Edits to a minibinder against the ADP-ribose pyrophosphatase YjhB

The target is the NUDIX-family ADP-ribose pyrophosphatase YjhB from Clostridiaceae.

Target sequence: MKNSNFIGVGGLLYYNNGYLLVRHSYGEYNNMWIIPGGHVNSGEHLHKAVEREVYEETGVSTTATNIVAVRSRQRSTKSLDCYIVFLLTYNCGNPTSDGFENSAVEFFTYKEVVRMENIIPLTKILIQQHHESKLNNLQKVTSQEPYTNDNSKLTLYL

Starting binder sequence: DDLEEMARVARELIRQGSDNASELFRLFRRYRRNGGDRDNPTFRALLRFARRLGDDFLRRIFQ

The two are predicted to dock like this:
């Protein structure tokens, strides 16, 4: 059994009039479209985790710039699940399925997303909020702070 | 070989109680790139194990 707390990350990429989604290919969520994402490895910064997971699942290289959602869920009195969604910018790469976790990787326009039946509700909500310019965001602070000399170990979003 | 490394990673995940199958999926992709047989029984068992872990992850996120 995993110990108490869990952190997962997801990436919201809007590029060339489309949102990047993956179609999950097994288990309870088989054939559901979701934003790409996954686990945070031991000692890994959250933004690096989402960039890595998106690349592994989709072949698309991205930069995580802002946090746009945090969802926490108490699974039990001793267990909390935290899911953090980053806004991404596109660097390069063409969508390519990983062949194991997903069966398809595609960009969908907003109009296509609205008509989707097989899409995870949170994913659809995030896209609707983004389309309506209603997503708040926390921007990664890039300036050095006077009390820390090592920004490689600290990330702050304001 | 790739199958032995996959089995080693799977045993470590079991020992740790971890549901983080990211390394297994990376190894599956390498196995296939190297011409590995997708119908190999050991590979398929390891793939089923990794997918069960991935399904657990999504239930934590979406349930």
């Amino acid at each position: 059994m995993k110990n108490s707390n869990f952190i997962g990350v997801g990436g919201l990429l809007y590029y060339n009039n489309g949102y990047l989604l993956v179609r999950h290919s097994y288990g309870e969520y088989n054939n559901m479209w979701i934003i790409p994402g996954g686990h945070v490895n031991s000692g890994e910064h959250l933004h690096k985790a989402v960039e890595r997971e998106v690349y592994e699942e989709t072949g698309v290289s991205t930069t995580a710039t802002n946090i746009v959602a945090v969802r926490s869920r108490q699974r039990s009195t001793k267990s909390l699940d935290c899911y953090i969604v980053f806004l991404l910018t596109y660097n390069c790469g063409n969508p390519t399925s990983d062949g194991f976790e997903n069966s398809a990787v595609e960009f969908f326009t907003y109009k296509e997303v609205v008509r989707m039946e097989n899409i995870i509700p949170l994913t659809k909500i995030l896209i609707q909020q983004h389309h309506e310019s209603k997503l708040n965001n926390l921007q990664k602070v890039t300036s050095q702070e006077p009390y820390t000399n090592d920004n490689s170990k600290l990330t702050l979003y304001l | 070989d790739d199958l032995e490394e996959m089995a080693r990673v799977a045993r470590e995940l079991i020992r740790q109680g971890s549901d983080n199958a990211s390394e297994l999926f990376r190894l599956f992709r390498r196995y296939r790139r190297n011409g590995g047989d997708r119908d190999n029984p050991t590979f398929r068992a390891l793939l089923r194990f990794a997918r069960r872990l991935g399904d657990d992850f999504l239930r934590r996120i979406f349930q």

All structures and outcomes described here are computed predictions, unverified by measurement.

The first mutant of the binder has glutamine in place of Arg29, tyrosine in place of Phe57, lysine in place of Arg60 and glutamate in place of Phe62. Originally, Arg29 pairs with target Asp98 and Glu101, Arg60 pairs with target Asp81, and the phenylalanines touch target Phe6 and Ile34, respectively. After these edits, predicted affinity is far lower, so the starting design remains the baseline. No reliable pose emerges; weakened salt bridges and a charge at a hydrophobic site may both contribute.

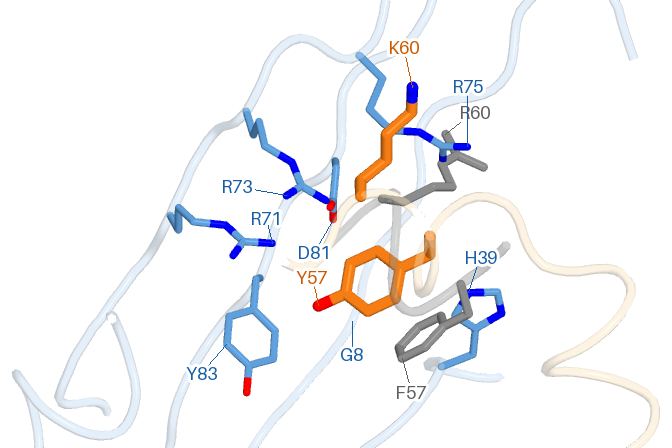
Lysine in place of Arg60 and tyrosine in place of Phe57 (old side chains gray, new orange), with target His39, Arg75 and Asp81 (blue). In every panel, a dashed line is a polar contact in that particular model; the text counts only contacts that most of the models share.

The second mutant has only glutamine in place of Arg29 and lysine in place of Arg60, altering the same salt bridges. Predicted affinity is flagged as sharply down. The pose is again uncertain, suggesting that at least one of these arginines anchors the binder.

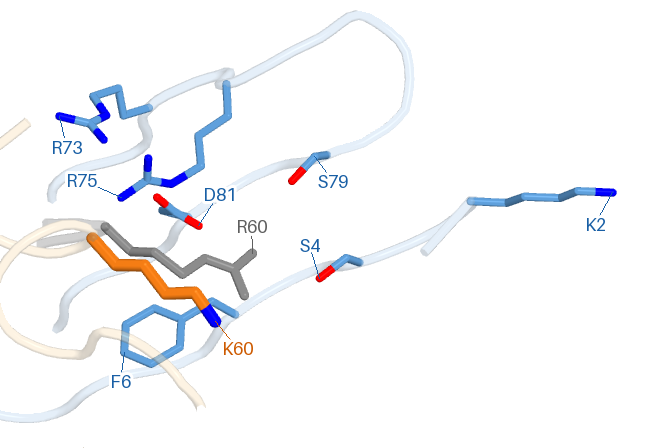
Lysine in place of Arg60, with target Phe6, Arg75 and Asp81.

Next comes histidine in place of Phe57, which lies against target Phe6, Gly8, Gly38 and His39. This mutant roughly matches the baseline in predicted binding and is not kept. Histidine loses target Gly8 but hydrogen-bonds to His39, plausibly an even trade.

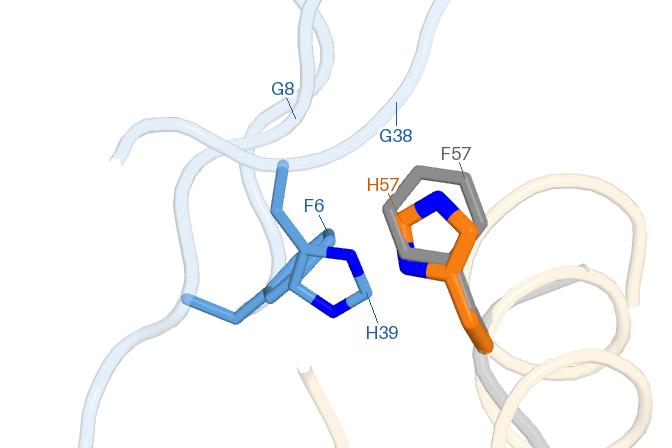
Histidine in place of Phe57, with target Phe6, Gly8, Gly38 and His39.

Another mutant has arginine in place of Phe25, tyrosine in place of Arg29, leucine in place of Arg51 and methionine in place of Gly54. The glycine grazes target Tyr26, while the others contact target Phe100. The predictions make this set a heavy loser for binding, and it is dropped. No dependable pose results, perhaps because the hold on the target's Phe100 loop fails.

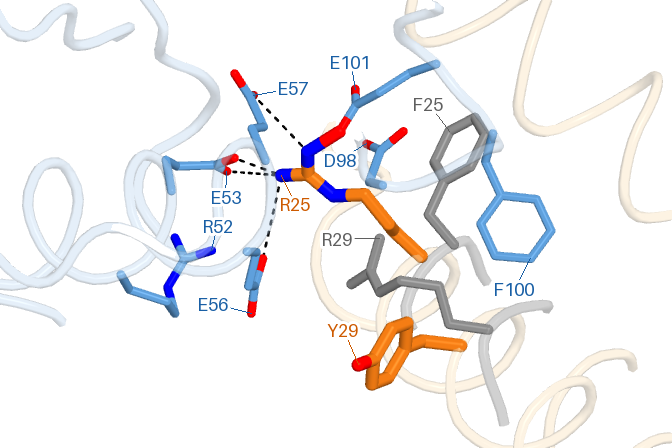
Arginine in place of Phe25 and tyrosine in place of Arg29, with target Asp98, Phe100 and Glu101.

At the binder's C-terminus, alanine in place of Ile61 accompanies asparagine in place of Gln63. The isoleucine touches target Phe6 and Tyr83, and the glutamine hydrogen-bonds to target Glu28. The pair is predicted to be favorable for binding and enters the baseline. Alanine keeps the isoleucine's partners, while asparagine switches to target Tyr29 and adds a backbone bond to target Arg71. Smaller side chains may let this end settle better, though neither edit is isolated.

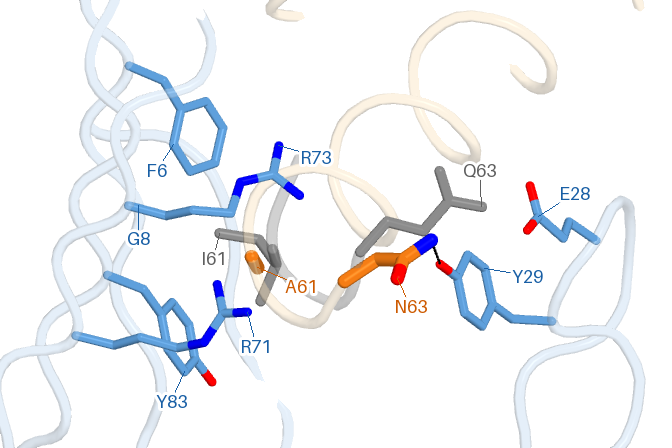
Alanine in place of Ile61 and asparagine in place of Gln63, with target Tyr29, Arg71 and Tyr83.

In the binder's third helix, lysine is tried in place of Gly54, which only brushes target Tyr26. The edit is expected to make a tighter binder and is carried forward. Lysine lies along target Tyr26, hydrogen-bonds to the Gly37 backbone and forms salt bridges with Glu57 and Glu101. Its long, positive side chain apparently reaches an acidic site that glycine leaves empty.

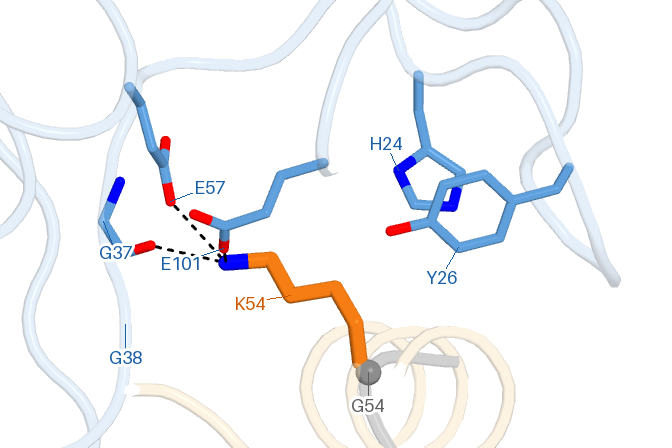
Lysine in place of Gly54, with target Tyr26, Gly37, Glu57 and Glu101.

The next mutant has arginine in place of Asn34, which has no lasting target contact. After this edit, computed affinity is about the same, and the baseline stands. Arginine finds no partner either, which probably explains the result.

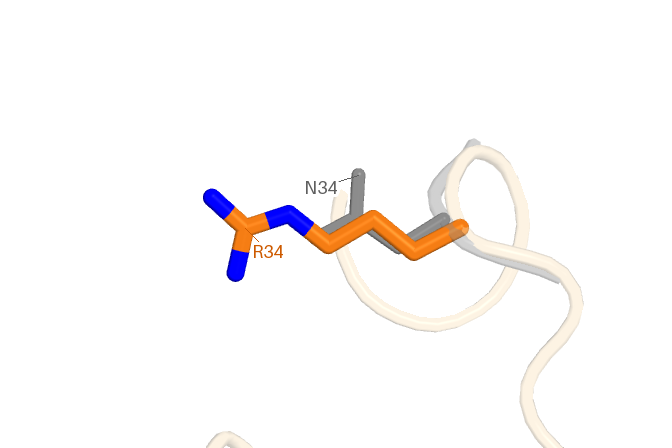
Arginine in place of Asn34, with no target residue near enough to draw.

Tyrosine is then put in place of Arg51, which touches target Tyr26 and hydrogen-bonds to the target's Phe100 backbone. Predicted affinity registers a steep drop, so arginine stays. Tyrosine preserves these contacts, but binder Arg29, Arg32 and Arg38 lose contacts with target Glu56, Asp98 and Phe100, respectively. The ring may disturb its neighbours, although this hardly explains so large a loss.

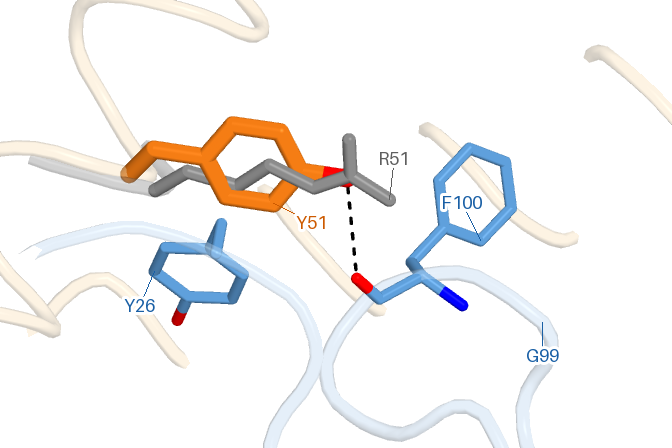
Tyrosine in place of Arg51, with target Tyr26, Gly99 and Phe100.

A further mutant has phenylalanine in place of Asn20, isoleucine in place of Phe25, lysine in place of Arg29 and arginine in place of Leu58. The original residues' target partners include Asn41, Phe100, Asp98 and Ile34, respectively. This binder is predicted to underperform the baseline badly and is discarded. Its pose is unresolved; burying a charge at the leucine's site is one possible cause.

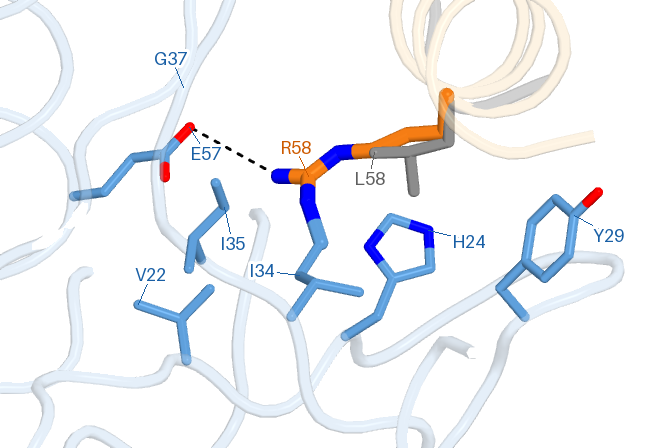
Arginine in place of Leu58, with target His24, Tyr29 and Ile34.

Aspartate is tested in place of Asn63, which makes backbone hydrogen bonds to target Arg71 and Arg73. The edit can be called neutral for predicted binding and is not adopted. Those bonds persist, and a hydrogen bond to target Tyr29 may offset repulsion from target Glu28.

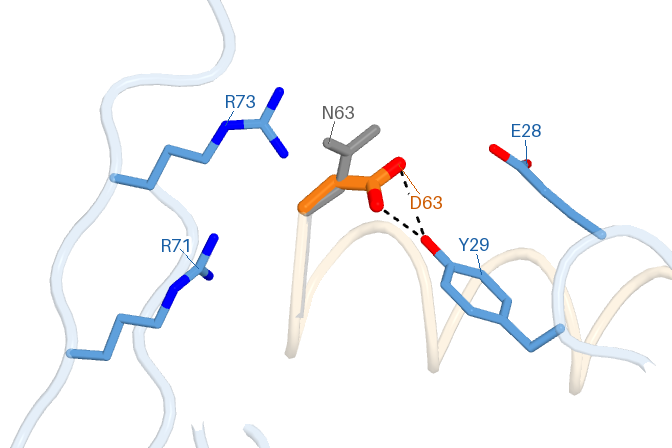
Aspartate in place of Asn63, with target Glu28, Tyr29, Arg71 and Arg73.

Glutamine in place of Gly17 is combined with alanine in place of Arg32. The glycine skims target Lys2, while the arginine contacts target Phe100 and the Asp98 backbone. The pair is modelled as neutral for binding, leaving the baseline unchanged. Glutamine makes no stable contact and alanine still touches target Phe100, so the lost hydrogen bond to Asp98 seems dispensable.

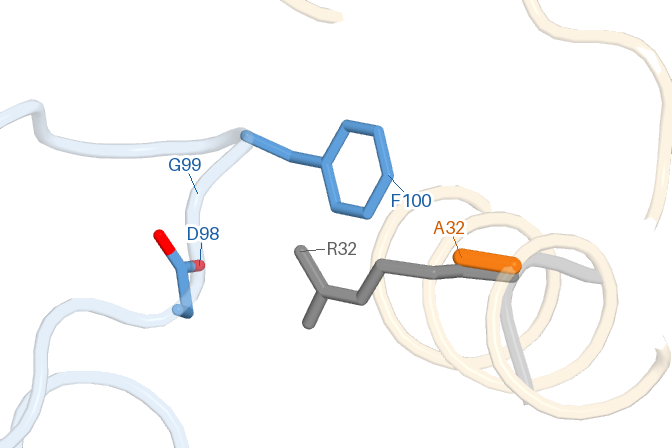
Alanine in place of Arg32, with target Asp98, Gly99 and Phe100.

The following mutant has isoleucine in place of Phe28, threonine in place of Arg38, histidine in place of Leu46 and valine in place of Asp55. Binder Phe28 and Arg38 touch target Phe100, Leu46 has no steady partner, and Asp55 hydrogen-bonds to the backbone of target Glu28, close to its negative charge. These edits are expected to give a tighter binder, which becomes the baseline. Isoleucine retains target Phe100, threonine scarcely reaches it and histidine stays unengaged, while valine rests against target Tyr26, Glu28 and Tyr29. Exchanging repulsion for nonpolar contact may help, but no single edit can be credited.

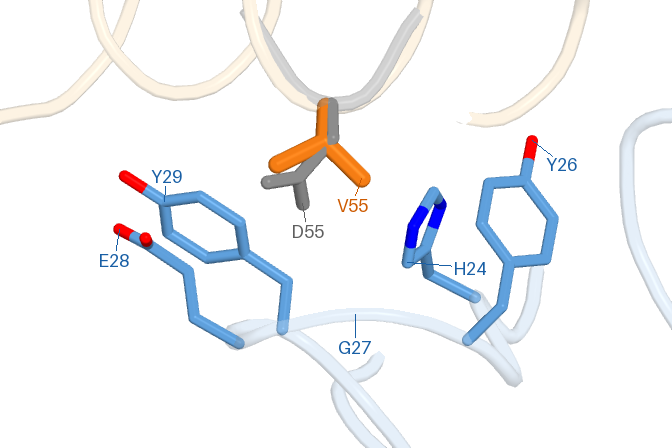
Valine in place of Asp55, with target Tyr26, Glu28 and Tyr29.

Aspartate in place of Gln16 and glutamine in place of Asp56 alter positions without persistent target contacts. After these edits, predicted affinity is essentially unchanged, and neither is kept. The aspartate only grazes target Lys2 and the glutamine stays free, so both sites appear peripheral.

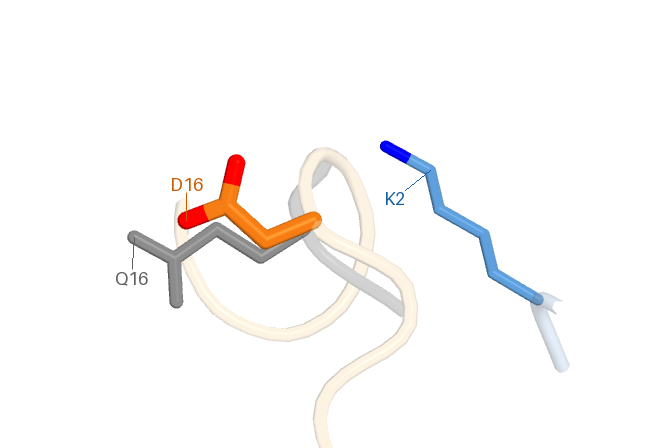
Aspartate in place of Gln16, with target Lys2.

Glutamine in place of Gly17, a loop residue now lacking stable target contact, is tried alone. Computed affinity reads as flat, and glycine stays. Glutamine brushes target Met1 and Lys2, probably too lightly to matter.

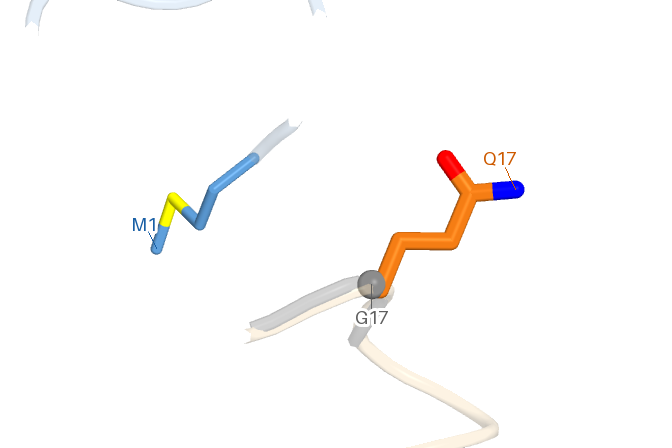
Glutamine in place of Gly17, with target Met1.

Another mutant has proline in place of Arg29, glutamate in place of Arg51, valine in place of Arg59 and valine in place of Ala61. Binder Arg29 and Arg51 hold the target's Phe100 loop, Arg59 pairs with target Glu28, and Ala61 touches target Tyr83. This binder falls far short of the baseline in predicted binding and is set aside. Binder Val61 gains target Phe6, but the arginines' salt bridges and hydrogen bonds vanish. Proline may also distort the second helix, and glutamate probably suits the acidic surroundings poorly.

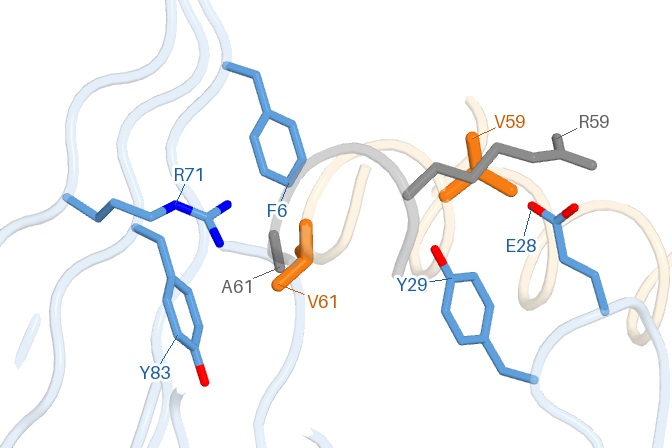
Valine in place of both Ala61 and Arg59, with target Phe6, Glu28 and Tyr83.

Next are leucine in place of Phe25, histidine in place of Arg32, serine in place of Arg51 and arginine in place of Lys54, all at positions touching target Phe100 or Glu101. The set counts as a loser for predicted binding and is not retained. Arginine reproduces the lysine's contacts, but leucine loses target Phe100, and histidine and serine give up hydrogen bonds to that loop's backbone. A looser hold on the loop is a plausible cause.

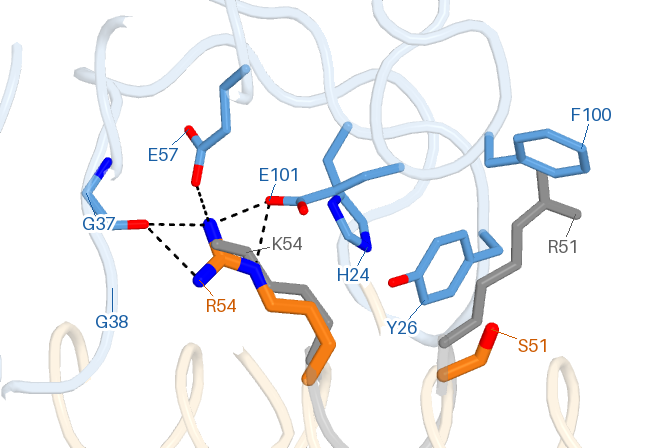
Arginine in place of Lys54 and serine in place of Arg51, with target Tyr26, Glu57, Phe100 and Glu101.

A further mutant has methionine in place of Phe43, glutamine in place of Leu47, methionine in place of Lys54 and tyrosine in place of Phe57. Binder Phe43 and Leu47 touch target Phe100, Lys54 bridges target Glu57 and Glu101, and Phe57 covers target Gly37 and Gly38. The combination is predicted to be strongly unfavorable for binding and is rejected. Without a trustworthy pose the cause is unclear, though methionine cannot form the lysine's salt bridges.

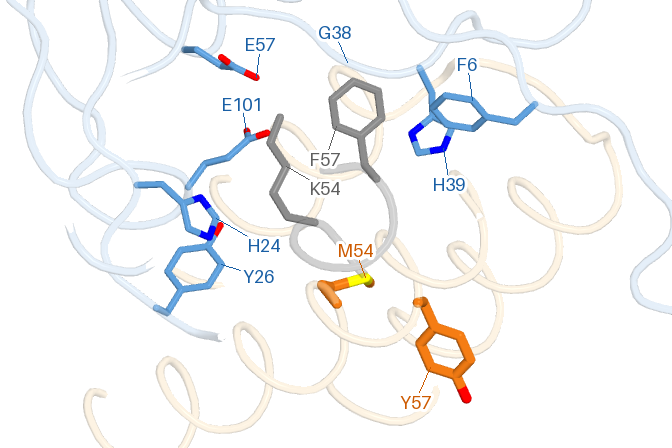
Methionine in place of Lys54 and tyrosine in place of Phe57, laid onto the baseline's pose, with target His39, Glu57 and Glu101.

The best design overall carries Ile28, Thr38, His46, Lys54, Val55, Ala61 and Asn63. Its interface is modelled with confidence, and it is predicted to bind far better than the starting design.

Final binder sequence: DDLEEMARVARELIRQGSDNASELFRLIRRYRRNGGDTDNPTFRAHLRFARRLKVDFLRRAFN

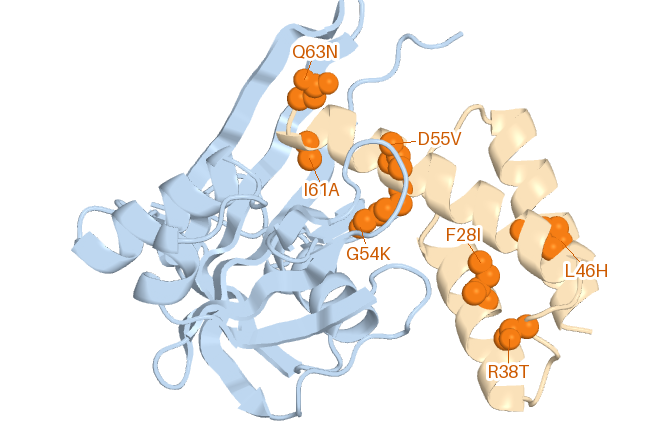
The final complex, with the target pale blue, the binder pale orange and side chains that differ from the start as orange spheres.

The predictions favor long, positive side chains facing the target's acidic patch and Phe100 loop. Single edits support binder Lys54 and Arg51; Arg29 is never edited alone, but every mutant lacking it fares far worse. The favored design also surrounds target Phe100 with hydrophobic residues at binder positions 25, 28, 43 and 47. Along the binder's third helix and tail, it has a ring at 57, where histidine also serves, nonpolar residues at 55, 58 and 62, arginines at 59 and 60, and compact residues at 61 and 63 whose backbones bond to target Arg71. The predictions argue against tyrosine at binder position 51 and against combinations that strip salt bridges or put charges into hydrophobic contacts, while the edits tried at peripheral positions 16, 17, 34 and 56 offer little.